User: The target is an Acinetobacter antitoxin Xre/MbcA/ParS toxin-binding domain-containing protein.

Target sequence: MDRSVILAKAVLKTGAILGIELDQLARVLGVDYTTILQLTALNPDSKQGEHAIILIRIFRLLYELNGGDMQWIRLYMNSPNHSTGGIPLQQIQQEIGLIKVLESLERISPK

Starting minibinder: SKAVKEARKAYKKFKKILKKAKKAKGKERKKLYKELIEIRNDYLGLFVQAEPSGENREEMNKQLKFMEDSLEELKKQ

Predicted complex (target, then binder):
Amino acid sequence: MDRSVILAKAVLKTGAILGIELDQLARVLGVDYTTILQLTALNPDSKQGEHAIILIRIFRLLYELNGGDMQWIRLYMNSPNHSTGGIPLQQIQQEIGLIKVLESLERISPK
Amino acid sequence: SKAVKEARKAYKKFKKILKKAKKAKGKERKKLYKELIEIRNDYLGLFVQAEPSGENREEMNKQLKFMEDSLEELKKQ
Repeated sequence: MDRSVILAKAVLKTGAILGIELDQLARVLGVDYTTILQLTALNPDSKQGEHAIILIRIFRLLYELNGGDMQWIRLYMNSPNHSTGGIPLQQIQQEIGLIKVLESLERISPK
Repeated sequence: SKAVKEARKAYKKFKKILKKAKKAKGKERKKLYKELIEIRNDYLGLFVQAEPSGENREEMNKQLKFMEDSLEELKKQ
């Protein structure tokens, strides 16, 4: 199974599930908008691949916390959040914010 | 579903490699640790594709937790 194809499909589906517009997803991954439109493979070892993996981990943590309630997940992404210091959907479009959101969710996830 | 079956295959591979990694040292251990991370990341992609519910969701969540815990323990050693 091609890891690059798995990652590309997964991150595109994750973006759609989270209600992230394609131009926003391009900013999350650090790629041009035209690259997102034609995305069929994404190198997992690249910087862009690392960002994709982080976004998918964010989705999985949100999914685990609420039992898969997509309305709640989308509300989380779009609401000001004291723990992350901003609006997660806006924060994830920059690398520092992407890491902050992930770390915030890791702290509150049950172990 | 097809994604769930692929995830189960990936999990079996993770367990086999984990067994070797626990006994390995030095560069072999670092190589096996990287392979385990790659399998965990592939599994995450399959989780998104599967959109699991019910028993499949419980299974996949438990397996993901085991993989994350195992990676954390290997990192400490």

Advisor: Every structure and binding outcome here is a model's prediction, not a laboratory measurement.

User: Binder Glu38 and Asp42 both form salt bridges with target Arg3. If p.Glu38Asp and p.Asp42Phe were the only differences, would binding remain the same?

Advisor: No, predicted binding increases greatly, and this becomes the working design. Asp38 keeps its bridge, while Phe42 lies against target Met1, Arg3 and Ile6. Covering that largely hydrophobic patch may help, though neither swap is isolated.

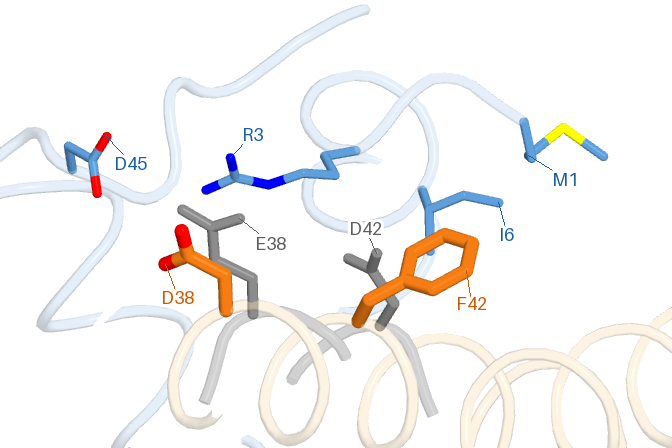
Swaps p.Glu38Asp and p.Asp42Phe near target Met1, Arg3, Ile6 and Asp45, with old side chains gray, new ones orange and target residues blue. Only one of the repeated predictions is pictured each time, with dashes for its possible hydrogen bonds; the discussion ignores those that don't recur across predictions.

User: Binder Asp38 pairs with target Arg3, and Leu44 rests on target Ile56, Arg57 and Arg60. Do p.Asp38Glu and p.Leu44Ala weaken binding?

Advisor: Yes, predicted binding is far weaker, with no reliable pose. The starting design accommodates Glu38, so losing leucine's bulk is the likelier cause.

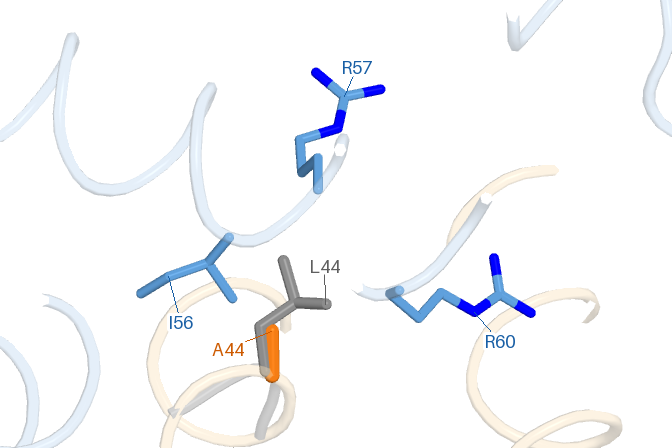
Swap p.Leu44Ala, overlaid on the earlier pose, near target Ile56, Arg57 and Arg60.

User: Binder Asn61 and Lys65 hydrogen-bond to the backbone of target Arg60 and Lys111, respectively. Characterise the outcome of p.Asn61Leu with p.Lys65Arg.

Advisor: Predicted binding improves, and both swaps join the working design. Leu61 meets target Tyr63, and Arg65 bridges to target Glu64 despite the like-charged Arg60 nearby. Either could contribute. Binder Leu46 also gains contact with target Ile6.

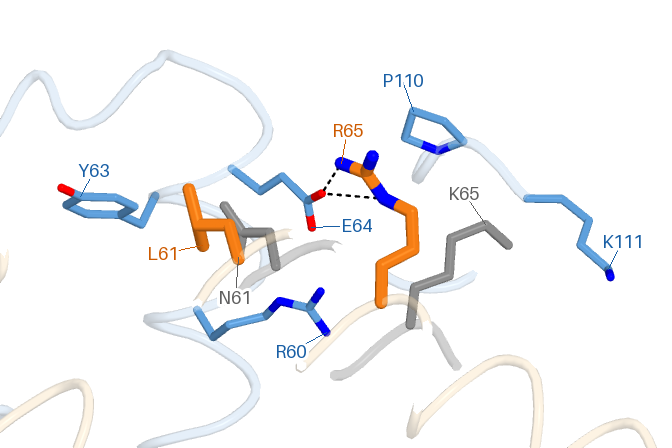
Swaps p.Asn61Leu and p.Lys65Arg near target Arg60, Tyr63 and Glu64.

User: Binder Arg57 and Leu61 both touch target Tyr63, the arginine also hydrogen-bonding to it. With p.Arg57Tyr and p.Leu61Tyr, would binding get stronger?

Advisor: No, it is predicted to weaken sharply. Tyr57 touches target Tyr63 without the hydrogen bond, and Tyr61 bonds to target Glu64 instead. Two rigid rings may fit poorly here.

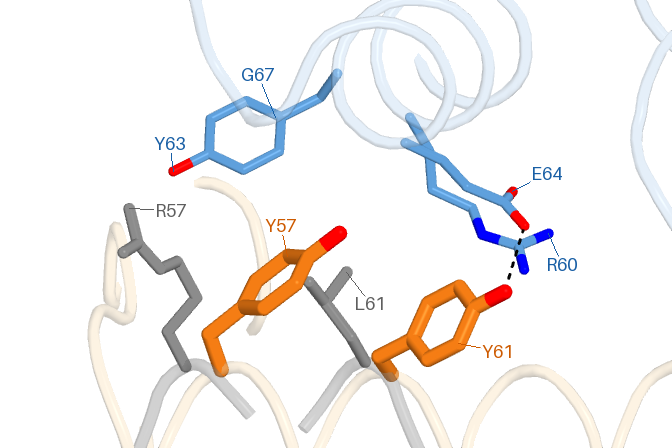
Swaps p.Arg57Tyr and p.Leu61Tyr near target Tyr63 and Glu64.

User: Binder Leu46 contacts target Ile6, and Phe47 contacts target Tyr63. Would you expect p.Leu46Val and p.Phe47Leu to loosen the hold?

Advisor: Yes, the modelled hold loosens greatly. Val46 only grazes target Ile6, and Leu47 finds no stable partner. Both smaller side chains seem to fall short.

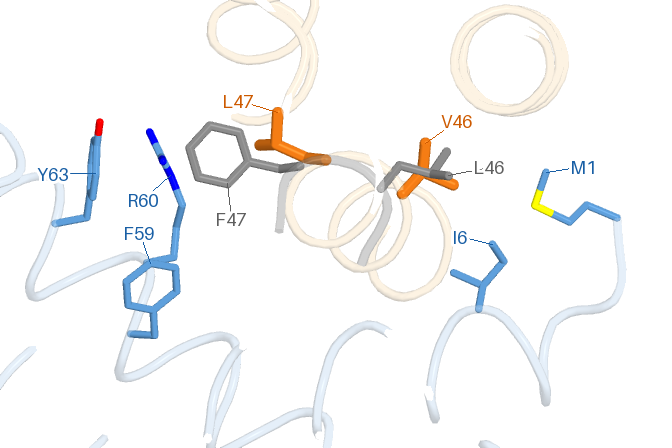
Swaps p.Leu46Val and p.Phe47Leu near target Ile6 and Tyr63.

User: Binder Asn41 sits against target Ile53, and loop residue Pro52 brushes target Tyr63. Report the expected outcome of p.Asn41Ser with p.Pro52Ser.

Advisor: Binding is likely impaired relative to the working design. Ser41 still reaches target Ile53, but Ser52 makes no lasting contact, and binder Glu51 loses its bridge to target Lys13. Removing proline may relax the loop.

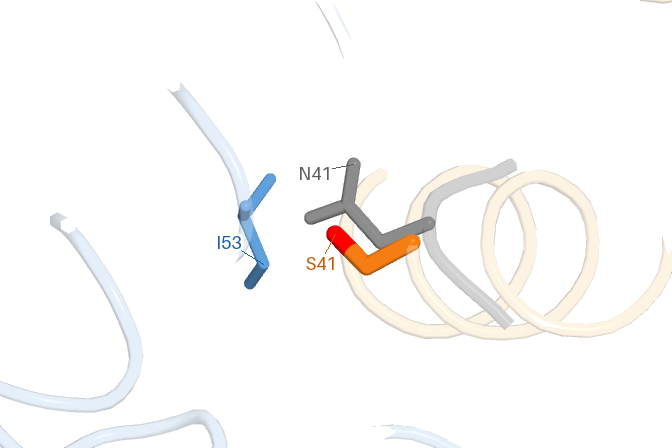
Swap p.Asn41Ser beside target Ile53.

User: Binder Phe42 covers target Met1, Arg3 and Ile6, while binder Arg57 bonds to target Tyr63. With only p.Phe42Leu and p.Arg57Gln, would binding remain the same?

Advisor: Yes, predicted binding is about the same, so the working design stays. Leu42 retains only target Ile6, perhaps the contact that matters most. Gln57 preserves both packing and hydrogen bonding with target Tyr63, suggesting the charge is dispensable.

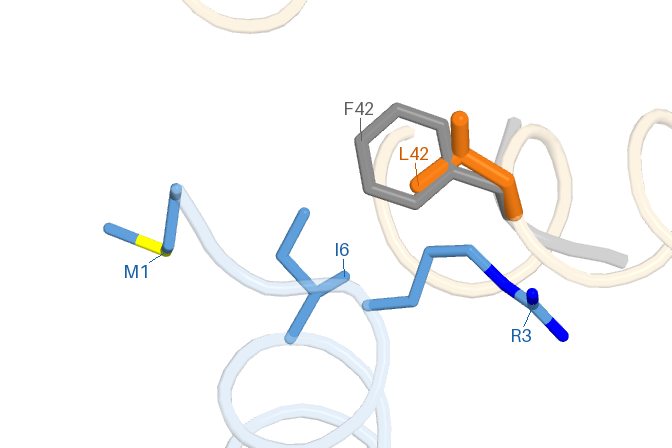
Swap p.Phe42Leu near target Met1, Arg3 and Ile6.

User: Binder Leu61 leans on target Tyr63, and Glu68 skims target Arg57 and Arg60. Do p.Leu61Ala and p.Glu68Asp make a weaker binder?

Advisor: Yes, much weaker in the prediction. Asp68 gains a bridge to target Arg60, but Ala61 leaves target Tyr63 and scarcely reaches Glu64. Lost hydrophobic packing may outweigh the new charge pair.

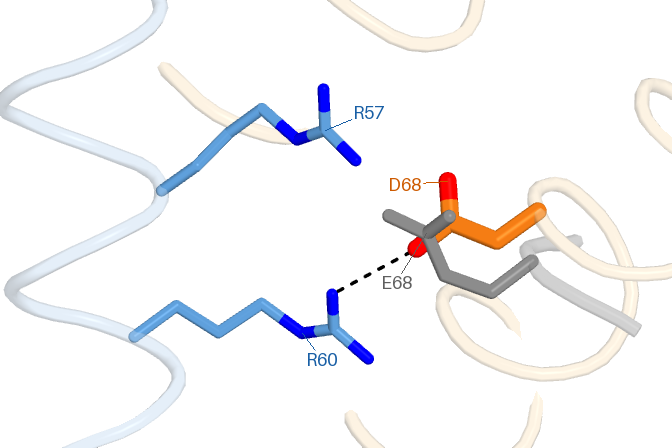
Swap p.Glu68Asp near target Arg57 and Arg60.

User: Binder Phe42 spans target Met1, Arg3 and Ile6, while Glu58 has no regular partner. Characterise p.Phe42Leu with p.Glu58Lys.

Advisor: Predicted binding is essentially unchanged, and neither swap is kept. Leu42 again touches just target Ile6. Lys58 stays clear of the target, which probably makes the charge reversal tolerable.

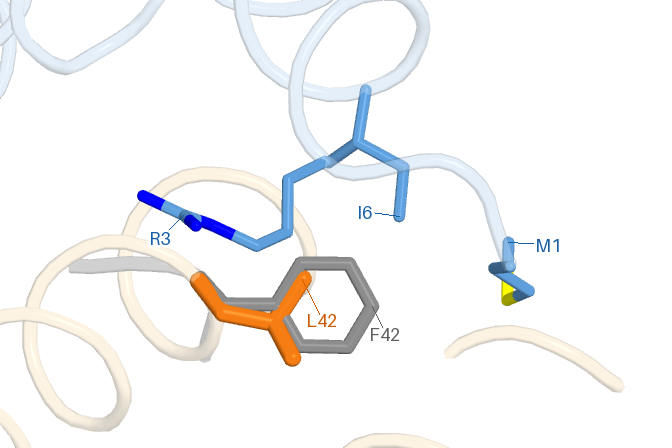
Swap p.Phe42Leu beside target Met1, Arg3 and Ile6.

User: Binder Leu46 meets target Ile6, and Glu68 lightly touches target Arg57 and Arg60. Would p.Leu46Met and p.Glu68Asn strengthen binding?

Advisor: No, predicted binding falls steeply and the pose changes. Met46 has no consistent contact, while Asn68 bonds to the backbone of target Leu65 and touches Asn66. Losing either leucine's shape or the negative charge could explain the shift.

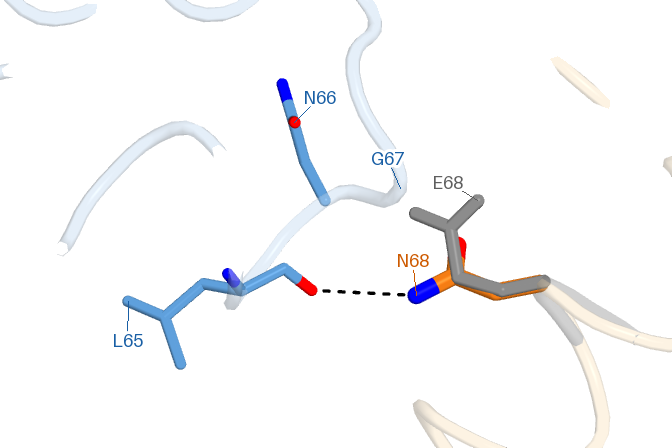
Swap p.Glu68Asn near target Leu65, Asn66 and Gly67, with the old binder overlaid on the new pose.

User: Binder Gly45 grazes target Ile6 and Ala10, and Leu46 rests on that same isoleucine. Would you expect p.Gly45Tyr and p.Leu46Ile to loosen the hold?

Advisor: Yes, it is predicted to loosen greatly. Tyr45 reaches target Ile6, Lys9 and Ala10, but Ile46 loses contact, and binder Glu6 and Phe42 leave target Met1. The ring may wedge the helices apart, or isoleucine may fit badly.

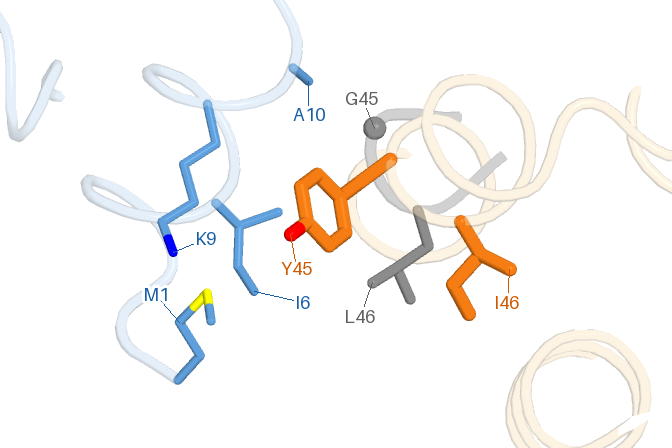
Swaps p.Gly45Tyr and p.Leu46Ile near target Ile6, Lys9 and Ala10.

User: Binder Glu6 touches target Met1, and Leu44 nestles among target Ile56, Arg57 and Arg60. Report the expected outcome of p.Glu6Arg with p.Leu44Gln.

Advisor: Binding is likely severely impaired, and no dependable pose emerges. Polar glutamine probably suits the isoleucine and the arginines' hydrocarbon stems poorly, though Arg6 may share responsibility.

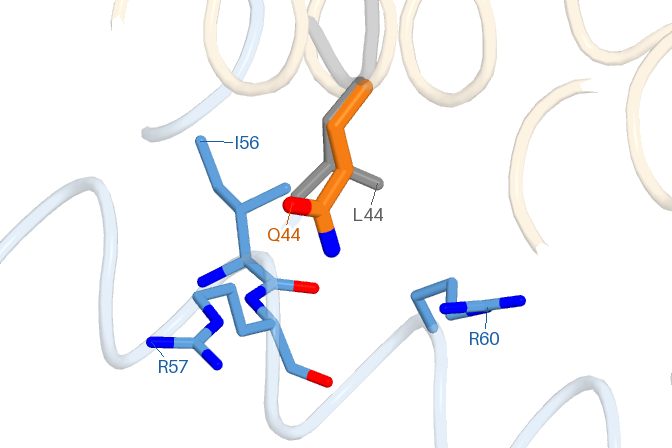
Swap p.Leu44Gln, overlaid on the earlier pose, near target Ile56, Arg57 and Arg60.

User: Binder Leu36 has no persistent target contact, and loop residue Glu51 bridges to target Lys13. With only p.Leu36Ala and p.Glu51Leu, would binding remain the same?

Advisor: No, predicted binding increases, and this variant becomes the working design. Leu51 lies against target Lys13 and Phe59, and binder Val48 gains a backbone hydrogen bond with that lysine. Hydrophobic packing may serve better than the salt bridge, though Ala36, still off the interface, could act indirectly.

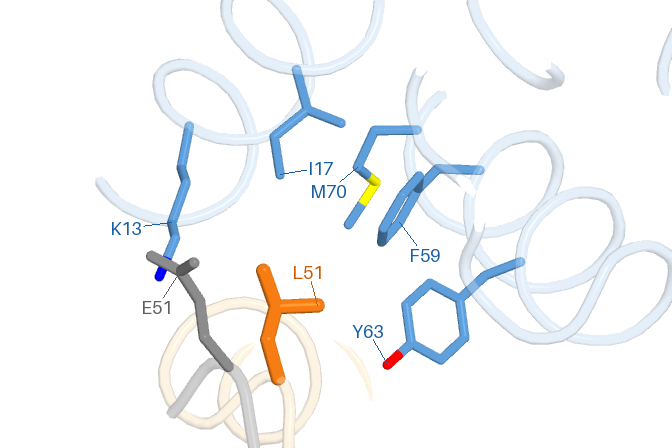
Swaps at binder position 51, p.Glu51Leu, near target Lys13 and Phe59.

User: Binder Leu46 contacts target Ile6, and binder Arg57 now lies along target Tyr63 and Gly67. Do p.Leu46Asp and p.Arg57Asn weaken binding?

Advisor: Yes, predicted binding is far weaker. Asn57 touches and hydrogen-bonds to target Tyr63, as the tolerated glutamine does, but Asp46 loses target Ile6. A charge at this hydrophobic spot is the stronger suspect.

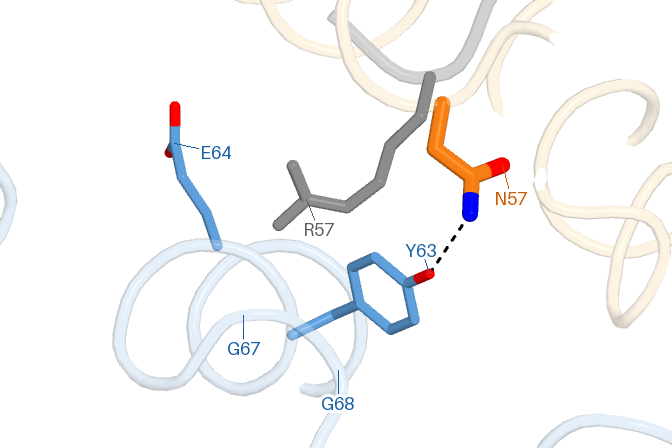
Swap p.Arg57Asn near target Tyr63 and Gly67.

User: Binder Leu51 sits on target Lys13 and Phe59, and Asp69 brushes target Lys111. Characterise p.Leu51Phe with p.Asp69Ser.

Advisor: Predicted binding is heavily impaired, leaving no trustworthy pose. Phenylalanine may be too bulky here, but the swaps cannot be separated.

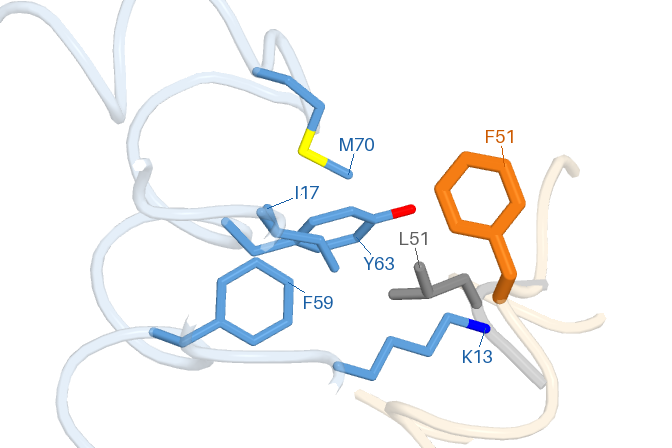
Swap p.Leu51Phe, overlaid on the earlier pose, near target Lys13 and Phe59.

User: Binder Gln49 makes a backbone hydrogen bond with target Lys13, and Arg65 pairs with target Glu64. Would p.Gln49Ala and p.Arg65Ser strengthen binding?

Advisor: No, it is predicted to weaken instead. Ala49 keeps the backbone bond, but Ser65 hardly reaches target Arg60 or Glu64, and binder Val48 loses target Lys13. The missing salt bridge plausibly contributes.

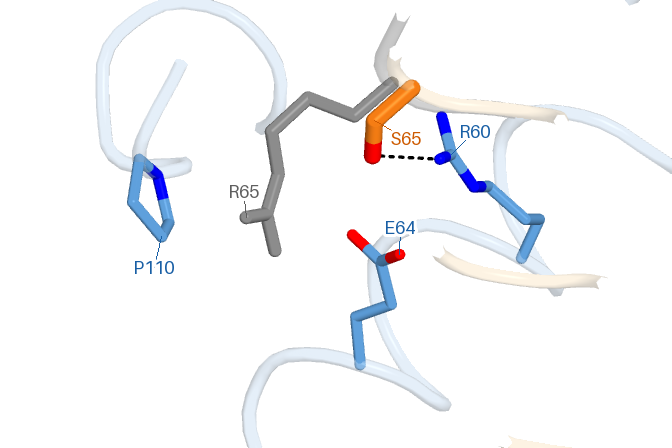
Swap p.Arg65Ser near target Arg60 and Glu64.

User: Binder Lys2 touches target Met1, and Leu44 fits against target Ile56, Arg57 and Arg60. Would you expect p.Lys2Arg and p.Leu44Phe to loosen the hold?

Advisor: Yes, the computed hold loosens greatly, and the pose becomes uncertain. The swap at 2 is conservative, so position 44 probably needs leucine's size and shape as well as its hydrophobicity.

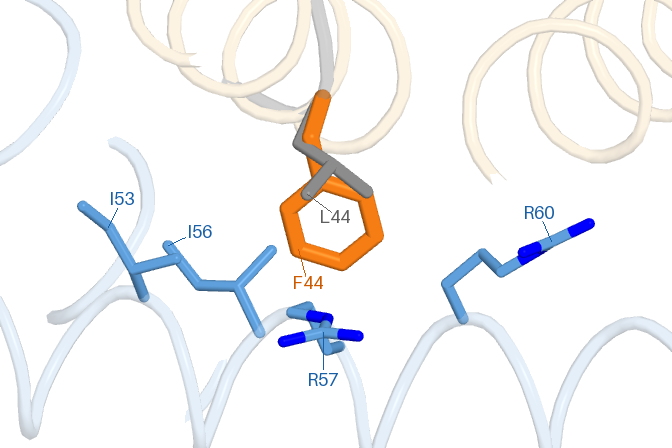
Swap p.Leu44Phe, overlaid on the earlier pose, near target Ile53, Ile56, Arg57 and Arg60.

User: Binder Phe42 covers target Met1, Arg3 and Ile6, and Arg65 bridges to target Glu64. Report the expected outcome of p.Phe42Tyr with p.Arg65Tyr.

Advisor: Binding is likely much impaired. Tyr42 keeps target Arg3 and Ile6, while Tyr65 touches target Glu64, Pro110 and Lys111 without a salt bridge. Leucine at 42 gives up target Met1 at no apparent cost, so the lost bridge or the hydroxyl at 42 is a likelier cause.

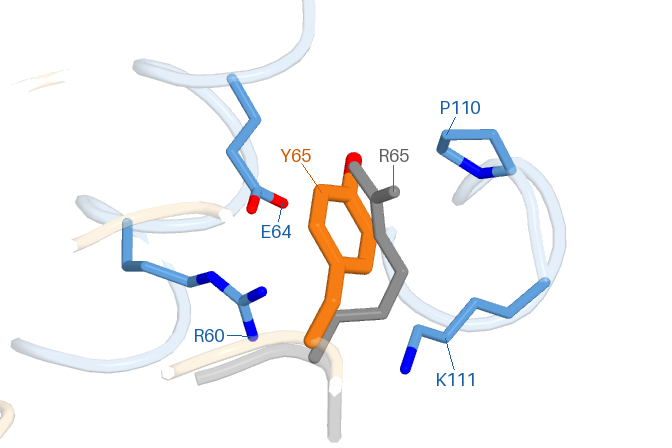
Swaps at binder position 65, p.Arg65Tyr, near target Glu64, Pro110 and Lys111.

User: Which design comes out best, and what does this target want?

Advisor: The best carries p.Leu36Ala, p.Glu38Asp, p.Asp42Phe, p.Glu51Leu, p.Asn61Leu and p.Lys65Arg. It is predicted to bind far better than the start, with a confidently modelled interface.

Final sequence: SKAVKEARKAYKKFKKILKKAKKAKGKERKKLYKEAIDIRNFYLGLFVQALPSGENREEMLKQLRFMEDSLEELKKQ

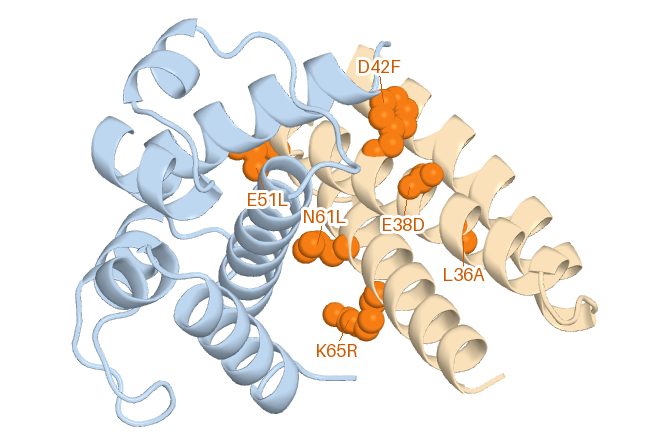
The whole final complex, target pale blue and binder pale orange, with side chains that differ from the start as orange spheres.

Because the swaps come in pairs, each position's role is inferred. The predictions favor well-fitted hydrophobic side chains on the binder's second helix: Leu44 against target Ile56, Arg57 and Arg60, Leu46 and either Phe42 or Leu42 against target Ile6, and Phe47 against target Tyr63. In the loop, they favor keeping Pro52 and placing Leu51 against target Lys13 and Phe59.

On the binder's third helix, they favor Leu61 and either Arg57 or Gln57 against target Tyr63, Arg65 paired with target Glu64, and Glu68 near target Arg57.

They argue against replacing binder Leu44 or Leu46, even with other hydrophobic residues, against shortening 61, 65 or 68, and against aromatic rings at 45, 51, 57, 61 or 65. A new contact seldom seems to repay the loss of snug packing.